Engineer: The target is a Fido domain-containing protein from Corallococcus: MSAEQQPYDRFCSLTRLQALHAMGIAAHGGTVGVRDALCPGATLGAAWSAEEYNARPGAVPGLMFAVYLLFYFATKQCFVDGNKRIAWLAMSEVLAGMGLEVDASDDEAEALVMAIASNRFKDVEPVFLWVVEHLSELAAP

The starting design is a 64-residue minibinder: MLTVIEARVFVGVLKLKLKLLRKEGASSEELDDFFDAAREVRDEIAKNPKNAESLKGIDEILAQ

Folding the sequences together gives this model.
């Protein structure tokens, strides 16, 4: 499957996800590696399936995918370390490709991700609402 | 029937979509499709009386 294109690749490919994780480890420390080699790719696929199954009138392509990446990577523990960080980075990567960013302080972002990782959200909808309410346009160059 | 949170999500996403469509110079056809979808969402929001605030929000979108 490594050479085959995935429908979500234009938003965040497995290769890009792995690069983002490595960058986060390099910048902030932690142990490199995955707990399950298949987990990151399967999680990308699951998030994309969630976007497809929850398609609704007026949807913004990639937005649900971005939020599901945050939700799933924060809870699934695919990596030895940096699971909370990669959850945020993956969502941010997809949003940035759409010209969007989450307008939140580092403390607010950490609090949200900690709440997700601690299973304080049973459903994605409150997380999705929080993200939508904090979206702003990415600054132009 | 939509929960209060679900209705708020729909309204927020539709506000964002309209903003993006106008920024991109969307065609009349694209805007017509958007407003058709927004009216469908309005009908769903209206089914639950707990969604009164969201109903106001969707009506504001539809007034544009």
């Amino acid at each position: 499957m490594s050479a085959e294109q995935q429908p979500y690749d234009r938003f965040c490919s497995l290769t890009r996800l792995q690069a983002l994780h490595a960058m986060g480890i390099a910048a902030h420390g932690g142990t490199v590696g995955v707990r399950d080699a298949l987990c990151p790719g399967a999680t990308l696929g699951a998030a994309w399936s969630a976007e497809e199954y929850n398609a609704r009138p007026g949807a913004v392509p990639g937005l649900m995918f971005a939020v599901y990446l945050l939700f799933y990577f924060a809870t699934k523990q695919c990596f030895v370390d940096g699971n909370k960080r990669i959850a945020w980075l993956a969502m941010s990567e997809v949003l940035a490709g759409m010209g969007l960013e989450v307008d939140a302080s580092d403390d607010e972002a950490e609090a949200l991700v900690m709440a997700i990782a601690s299973n304080r959200f049973k459903d994605v909808e409150p997380v999705f609402l929080w993200v939508v309410e904090h979206l702003s346009e990415l600054a132009a160059p | 029937m939509l929960t209060v949170i679900e209705a708020r999500v729909f309204v927020g996403v539709l506000k964002l979509k309209l903003k993006l469509l106008r920024k991109e110079g969307a065609s009349s056809e694209e805007l017509d499709d958007f407003f058709d979808a927004a009216r469908e969402v309005r009908d769903e929001i209206a089914k639950n009386p707990k969604n009164a605030e969201s109903l106001k929000g969707i009506d504001e979108i539809l007034a544009q």

How does it sit?

Analyst: All structures and binding effects here are model predictions, and experiments might disagree. Along the binder's first helix, Ile5, Arg8 and Val9 meet the target helix spanning Glu125 to Glu133. Binder residues Phe10, Leu14 and Lys17 follow the target loop from Arg56 to Val60, joined by Ala37 from the second helix. The binder's Val13 and Leu16 cover hydrophobic side chains, and its Lys23 reaches the target's Glu137. Every residue we mention above position 50 is the target's, and the rest are the binder's.

Engineer: The first candidate has glutamate in place of Phe10, which rests on Arg56, and threonine in place of Lys17, which touches Val60 and hydrogen-bonds to the Ala59 backbone. Which way does affinity shift?

Analyst: Sharply downward, by prediction, with no reliable placement on the target. Disturbing both holds on the loop may be responsible.

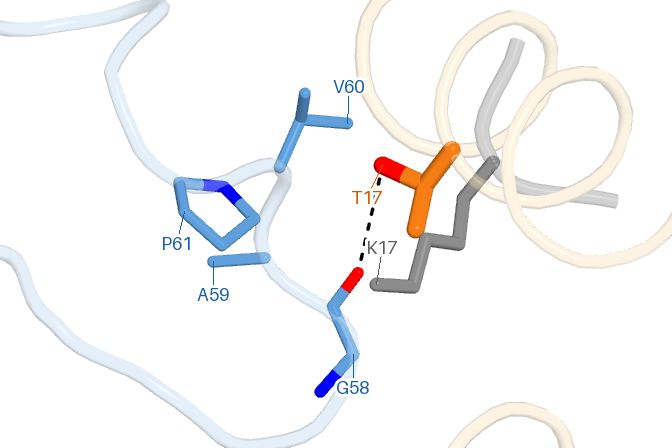
Threonine in place of Lys17 near Ala59 and Val60, with the old side chain gray, the new one orange and target residues blue. Each close-up shows one of several predicted models, with close polar atoms joined by dashes; the text counts only contacts that most of the models share.

Engineer: Any binding benefit from arginine in place of Glu6, which grazes Glu125, with tyrosine in place of Val9, which lies against Phe128 and Leu129?

Analyst: None. The pair is a large predicted liability, and no convincing complex emerges. Tyrosine may be too bulky, but arginine could share the blame.

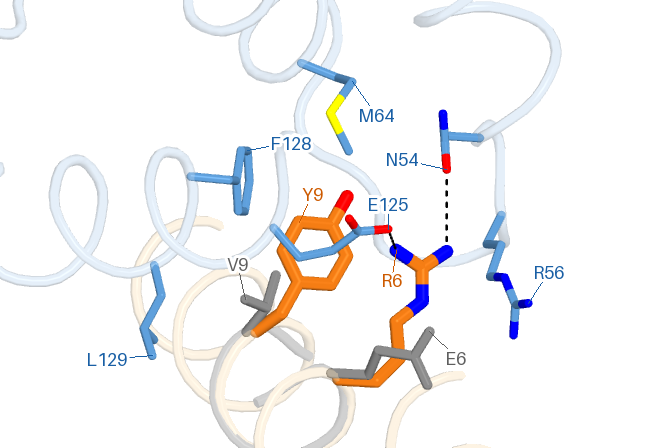
Tyrosine in place of Val9 and arginine in place of Glu6, near Glu125, Phe128 and Leu129.

Engineer: Would serine in place of Glu6, beside Glu125, and arginine in place of Lys23, salt-bridged to Glu137, make binding worse or better?

Analyst: Far better, as modelled, and this becomes the running best. Ser6 hydrogen-bonds to Glu125, while Arg23 keeps the salt bridge and adds a hydrogen bond to the Met98 backbone. Removing an acid from beside another acid may also help.

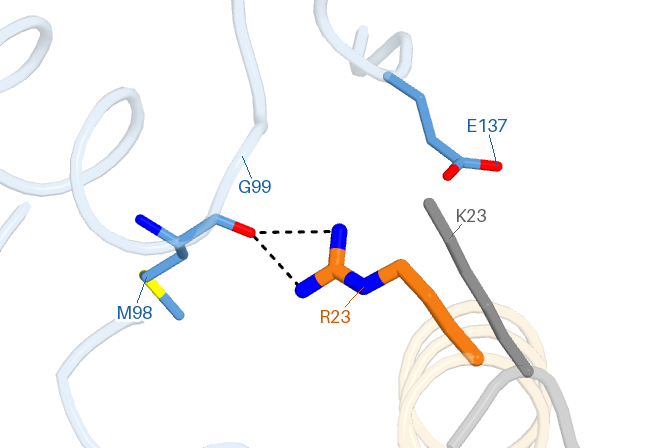
Arginine in place of Lys23, near Met98 and Glu137.

Engineer: Which way does affinity move with isoleucine in place of Val9, on Phe128 and Leu129, and tyrosine in place of Phe10, on Arg56?

Analyst: Upward, by prediction, so both carry forward. Ile9 additionally reaches Glu125, Tyr10 adds a hydrogen bond to Arg56, and Ile5 gains packing against Pro126 and Leu129. Both substitutions seem to extend an existing fit, though their shares cannot be separated.

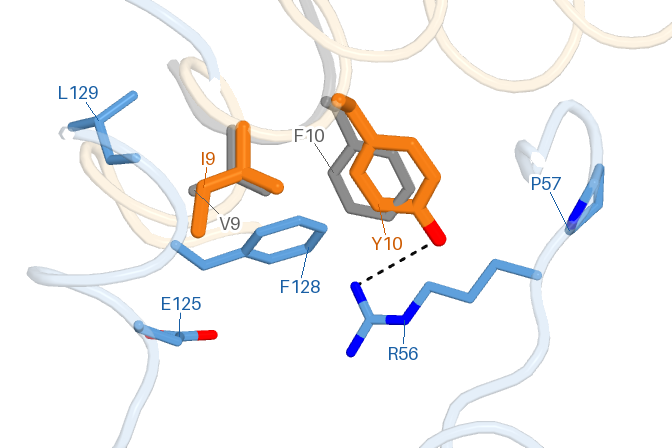
Isoleucine in place of Val9 and tyrosine in place of Phe10, near Arg56, Glu125 and Phe128.

Engineer: Ala37 touches Pro57. Any benefit from leucine in its place?

Analyst: Yes, a predicted benefit, and Leu37 joins the running best. It still meets Pro57, probably covering the nonpolar ring more fully. Tyr10 gains a hydrogen bond to that proline's backbone, while Leu14 leaves Gly58.

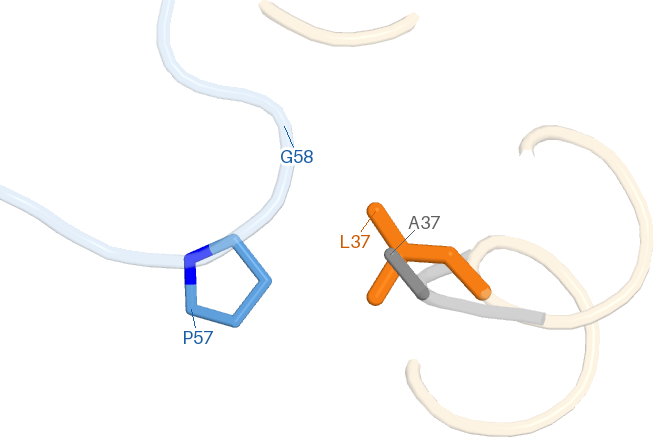
Leucine in place of Ala37, near Pro57 and Gly58.

Engineer: Ile9 contacts Glu125, Phe128 and Leu129, while Val13 now only brushes the surface around Leu63. Is binding worse or better with phenylalanine in place of Ile9 and histidine in place of Val13?

Analyst: Far worse, as computed. Phe9 reaches Met64 and Val124 but leaves Leu129, and His13 settles against Leu63 and its neighbours, bonding to the Val60 backbone. Despite new salt bridges elsewhere, Ile5 loses packing and Ser6 its hydrogen bond. The rings may push the helix out of position.

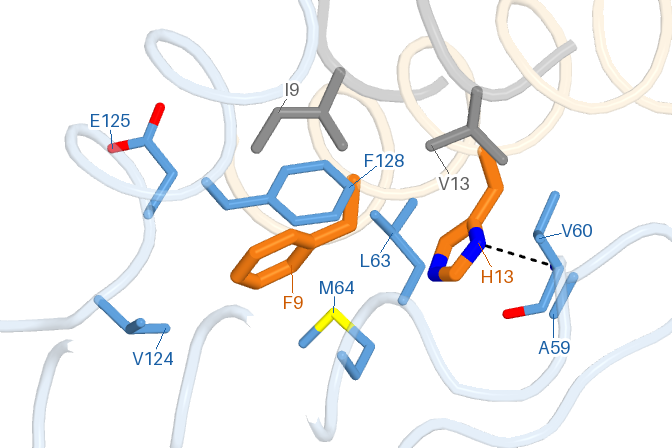
Histidine in place of Val13 and phenylalanine in place of Ile9, near Val60, Met64 and Phe128.

Engineer: Where does affinity go with threonine in place of Ile9, on that same target helix, and phenylalanine in place of Leu37, on Pro57?

Analyst: It is expected to drop. Phe37 adds contact with Gly58, but Thr9 retains only Phe128, and Tyr10 trades its Pro57 bond for one to Arg56. A smaller, polar residue may underfill position 9, although its effect is not isolated.

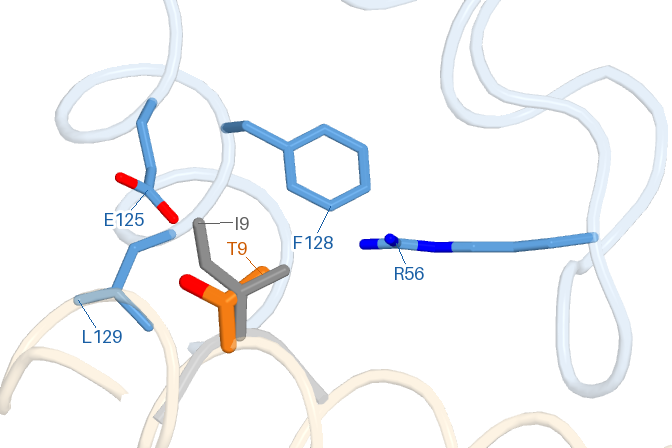
Threonine in place of Ile9, near Glu125, Phe128 and Leu129.

Engineer: Any benefit from lysine in place of Ile9, by Phe128 and Leu129, with tryptophan in place of Tyr10, which holds Arg56 and the Pro57 backbone?

Analyst: None. They are a predicted liability. Lys9 forms a salt bridge with Glu125 but leaves Leu129 and approaches the positive Arg56. Trp10 stays on Arg56 without the backbone bond, and Ser6 loses its bond too. Repulsion and lost contacts plausibly outweigh the new bridge.

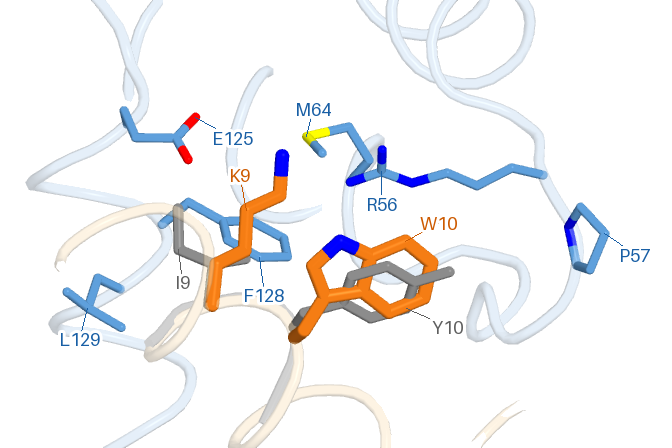
Lysine in place of Ile9 and tryptophan in place of Tyr10, near Arg56, Pro57 and Glu125.

Engineer: Leu16 nestles against Val60 and Leu100, and Arg23 links Met98 and Glu137. Would asparagine in place of Leu16 and phenylalanine in place of Arg23 be worse or better?

Analyst: Predicted binding is far worse, with no dependable bound arrangement. The likely trouble is a polar group facing hydrophobic surface and an uncharged ring facing an acid.

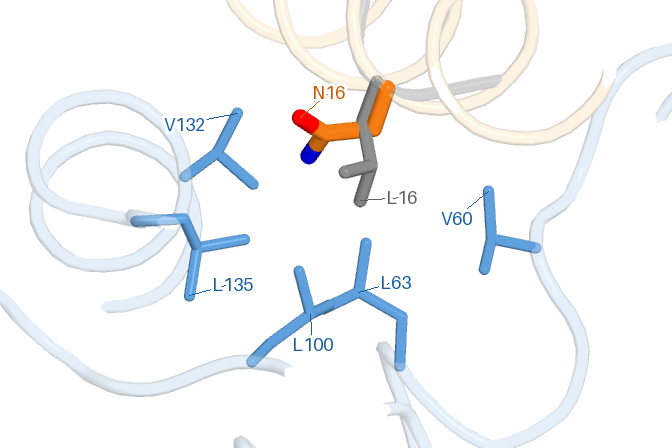
Asparagine in place of Leu16, overlaid on the earlier design's pose near Val60 and Leu100.

Engineer: Which way does affinity shift with only glutamine in place of Arg23, the partner of Met98 and Glu137?

Analyst: Steeply downward, as modelled. Gln23 hydrogen-bonds to Glu137 but loses the salt bridge and the Met98 bond, and Tyr10 loses its Pro57 bond. Lys19 now pairs with Glu137 without rescuing the design, suggesting that arginine's reach and hydrogen bonding matter alongside its charge.

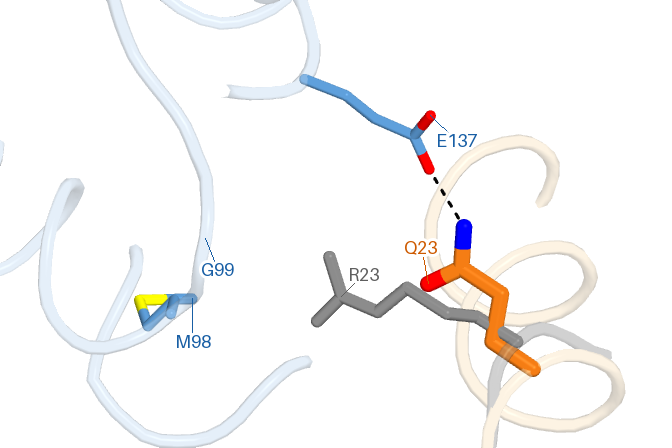
Glutamine in place of Arg23, near Met98 and Glu137.

Engineer: Ile5 lies across Glu125, Pro126 and Leu129, and Tyr10 holds Arg56 and Pro57. Any benefit from phenylalanine in place of each?

Analyst: None, and the predicted cost is large. Both rings keep the old packing partners, but the hydrogen bonds from positions 6 and 10 disappear. Phe10 lacks the hydroxyl, and Phe5 may nudge Ser6 away from Glu125.

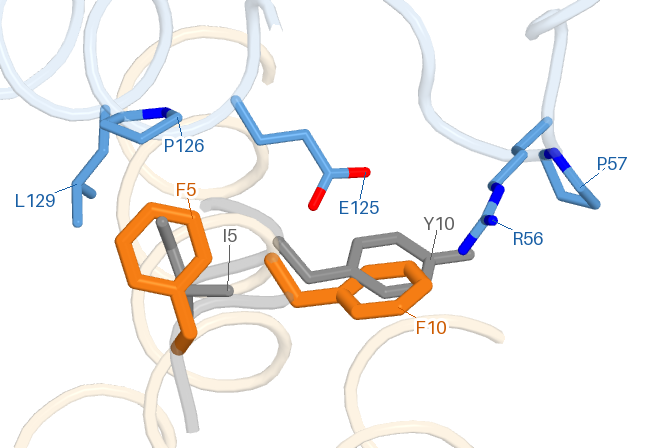
Phenylalanine in place of both Ile5 and Tyr10, near Arg56, Pro57 and Pro126.

Engineer: Arg8 touches Leu129 and pairs with Glu133, while Leu16 meets Val60 and Leu100. Is isoleucine in place of Arg8 with phenylalanine in place of Leu16 worse or better?

Analyst: Far worse, by prediction, and the binder's placement becomes uncertain. Crowding at position 16 is plausible, but there are no trustworthy contacts to confirm it.

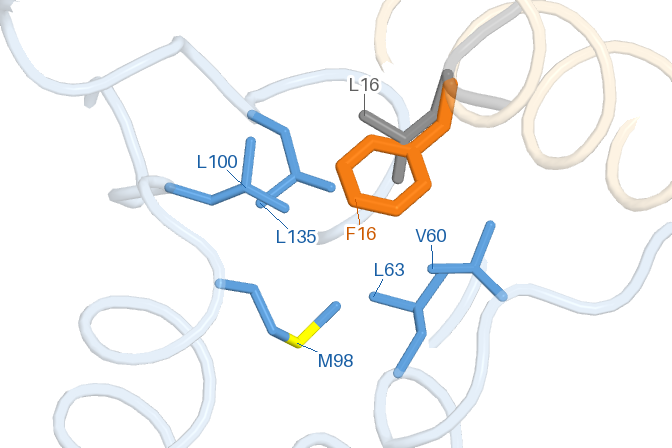
Phenylalanine in place of Leu16, overlaid on the earlier design's pose near Val60 and Leu100.

Engineer: Lys17 holds the Ala59 backbone and leans on Val60. Where does methionine in its place send affinity?

Analyst: Far downward, as computed, leaving no clear binding mode. Methionine is similarly long but lacks the charged amine, so that group's bond to the loop is probably important.

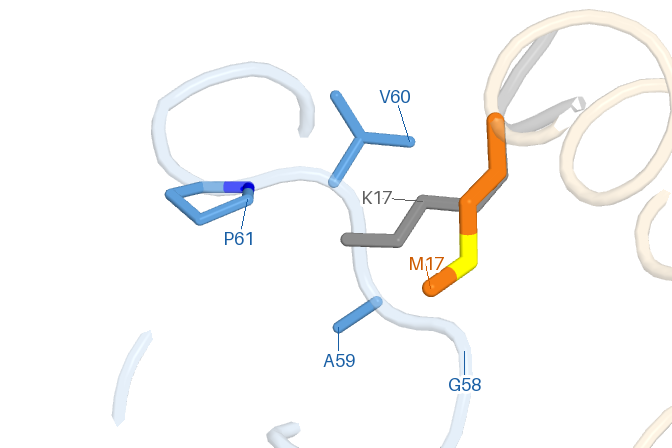
Methionine in place of Lys17, near Ala59 and Val60.

Engineer: Any benefit from lysine in place of Arg8, on Leu129 and Glu133, with aspartate in place of Tyr10, on Arg56 and Pro57?

Analyst: Little benefit or harm is predicted, so the running best stays. Lys8 keeps Leu129 but loses the Glu133 bridge, and Leu16 and Leu20 slip off Val60. Asp10 replaces tyrosine's contacts with a salt bridge to Arg56, which may offset those losses.

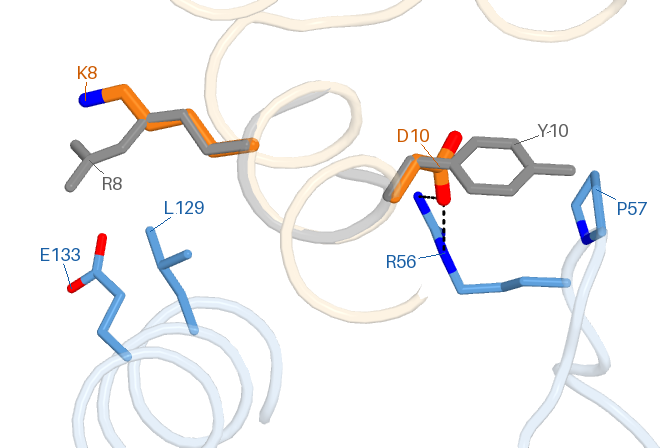
Lysine in place of Arg8 and aspartate in place of Tyr10, near Arg56 and Glu133.

Engineer: Ile5 and Ile9 both rest on the target helix around Glu125 and Leu129. Would tyrosine in place of each be worse or better?

Analyst: Worse, as modelled. Tyr5 loses Pro126, and Tyr9 keeps Phe128 but trades Glu125 and Leu129 for Arg56. Ser6 and Tyr10 lose their hydrogen bonds, perhaps because the rings shift the helix.

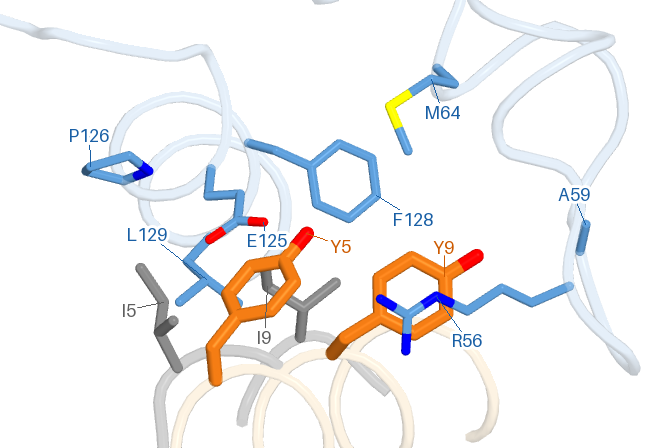
Tyrosine in place of both Ile5 and Ile9, near Arg56, Glu125 and Phe128.

Engineer: Which way does affinity go with just tyrosine in place of Ile5, on Glu125, Pro126 and Leu129?

Analyst: Downward, by prediction. Tyr5 keeps those partners, but Ser6 loses its bond to Glu125. That happens in every candidate with a ring at position 5, suggesting that bulk here disturbs the neighbouring residue.

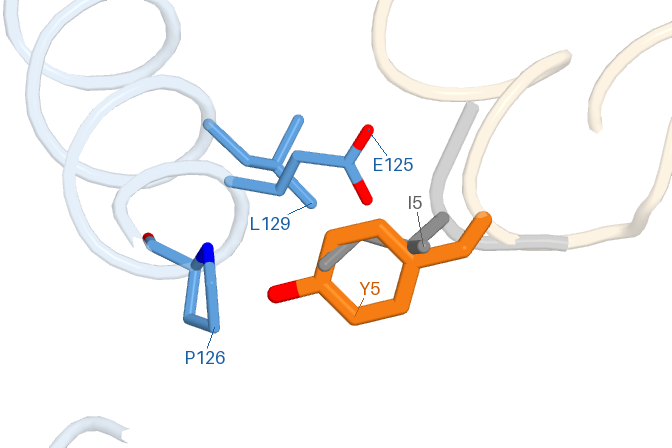
Tyrosine in place of Ile5, near Glu125, Pro126 and Leu129.

Engineer: Which design is best overall?

Analyst: The one carrying Ser6, Ile9, Tyr10, Arg23 and Leu37, with a confidently modelled interface and far better predicted binding than the start: MLTVISARIYVGVLKLKLKLLRREGASSEELDDFFDLAREVRDEIAKNPKNAESLKGIDEILAQ

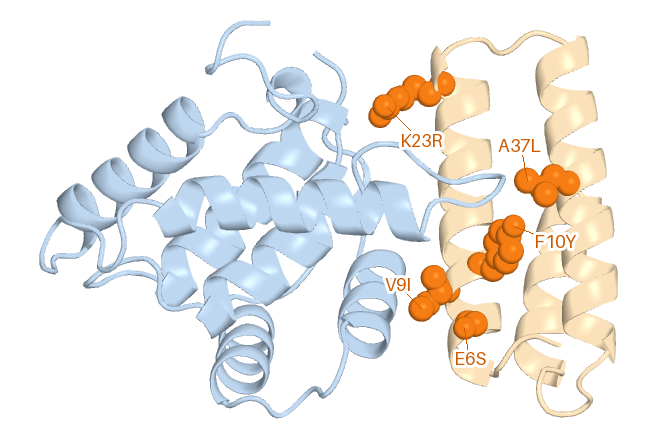
The final complex, with the target pale blue, the binder pale orange and side chains that differ from the start as orange spheres.

Engineer: What does this target want from a binder?

Analyst: The predictions favor medium-sized aliphatic side chains: Ile5 and Ile9 on the target helix, Leu16 against Val60 and Leu100, and Leu37 on Pro57. They also favor long, positive hydrogen-bond donors, with Lys17 reaching the Ala59 backbone and Arg23 linking Met98 and Glu137. Single substitutions support the choices at 5, 17, 23 and 37, while the rest depend on paired changes. Those suggest a small hydroxyl at 6 for Glu125 and tyrosine at 10 for Arg56 and Pro57, with aspartate a possible alternative at 10.

They argue against rings at 5, 9, 13 or 16, polar replacements at 9 or 16, and neutral residues at 17 or 23. A new contact is unlikely to pay if it dislodges the packing and hydrogen bonds around it.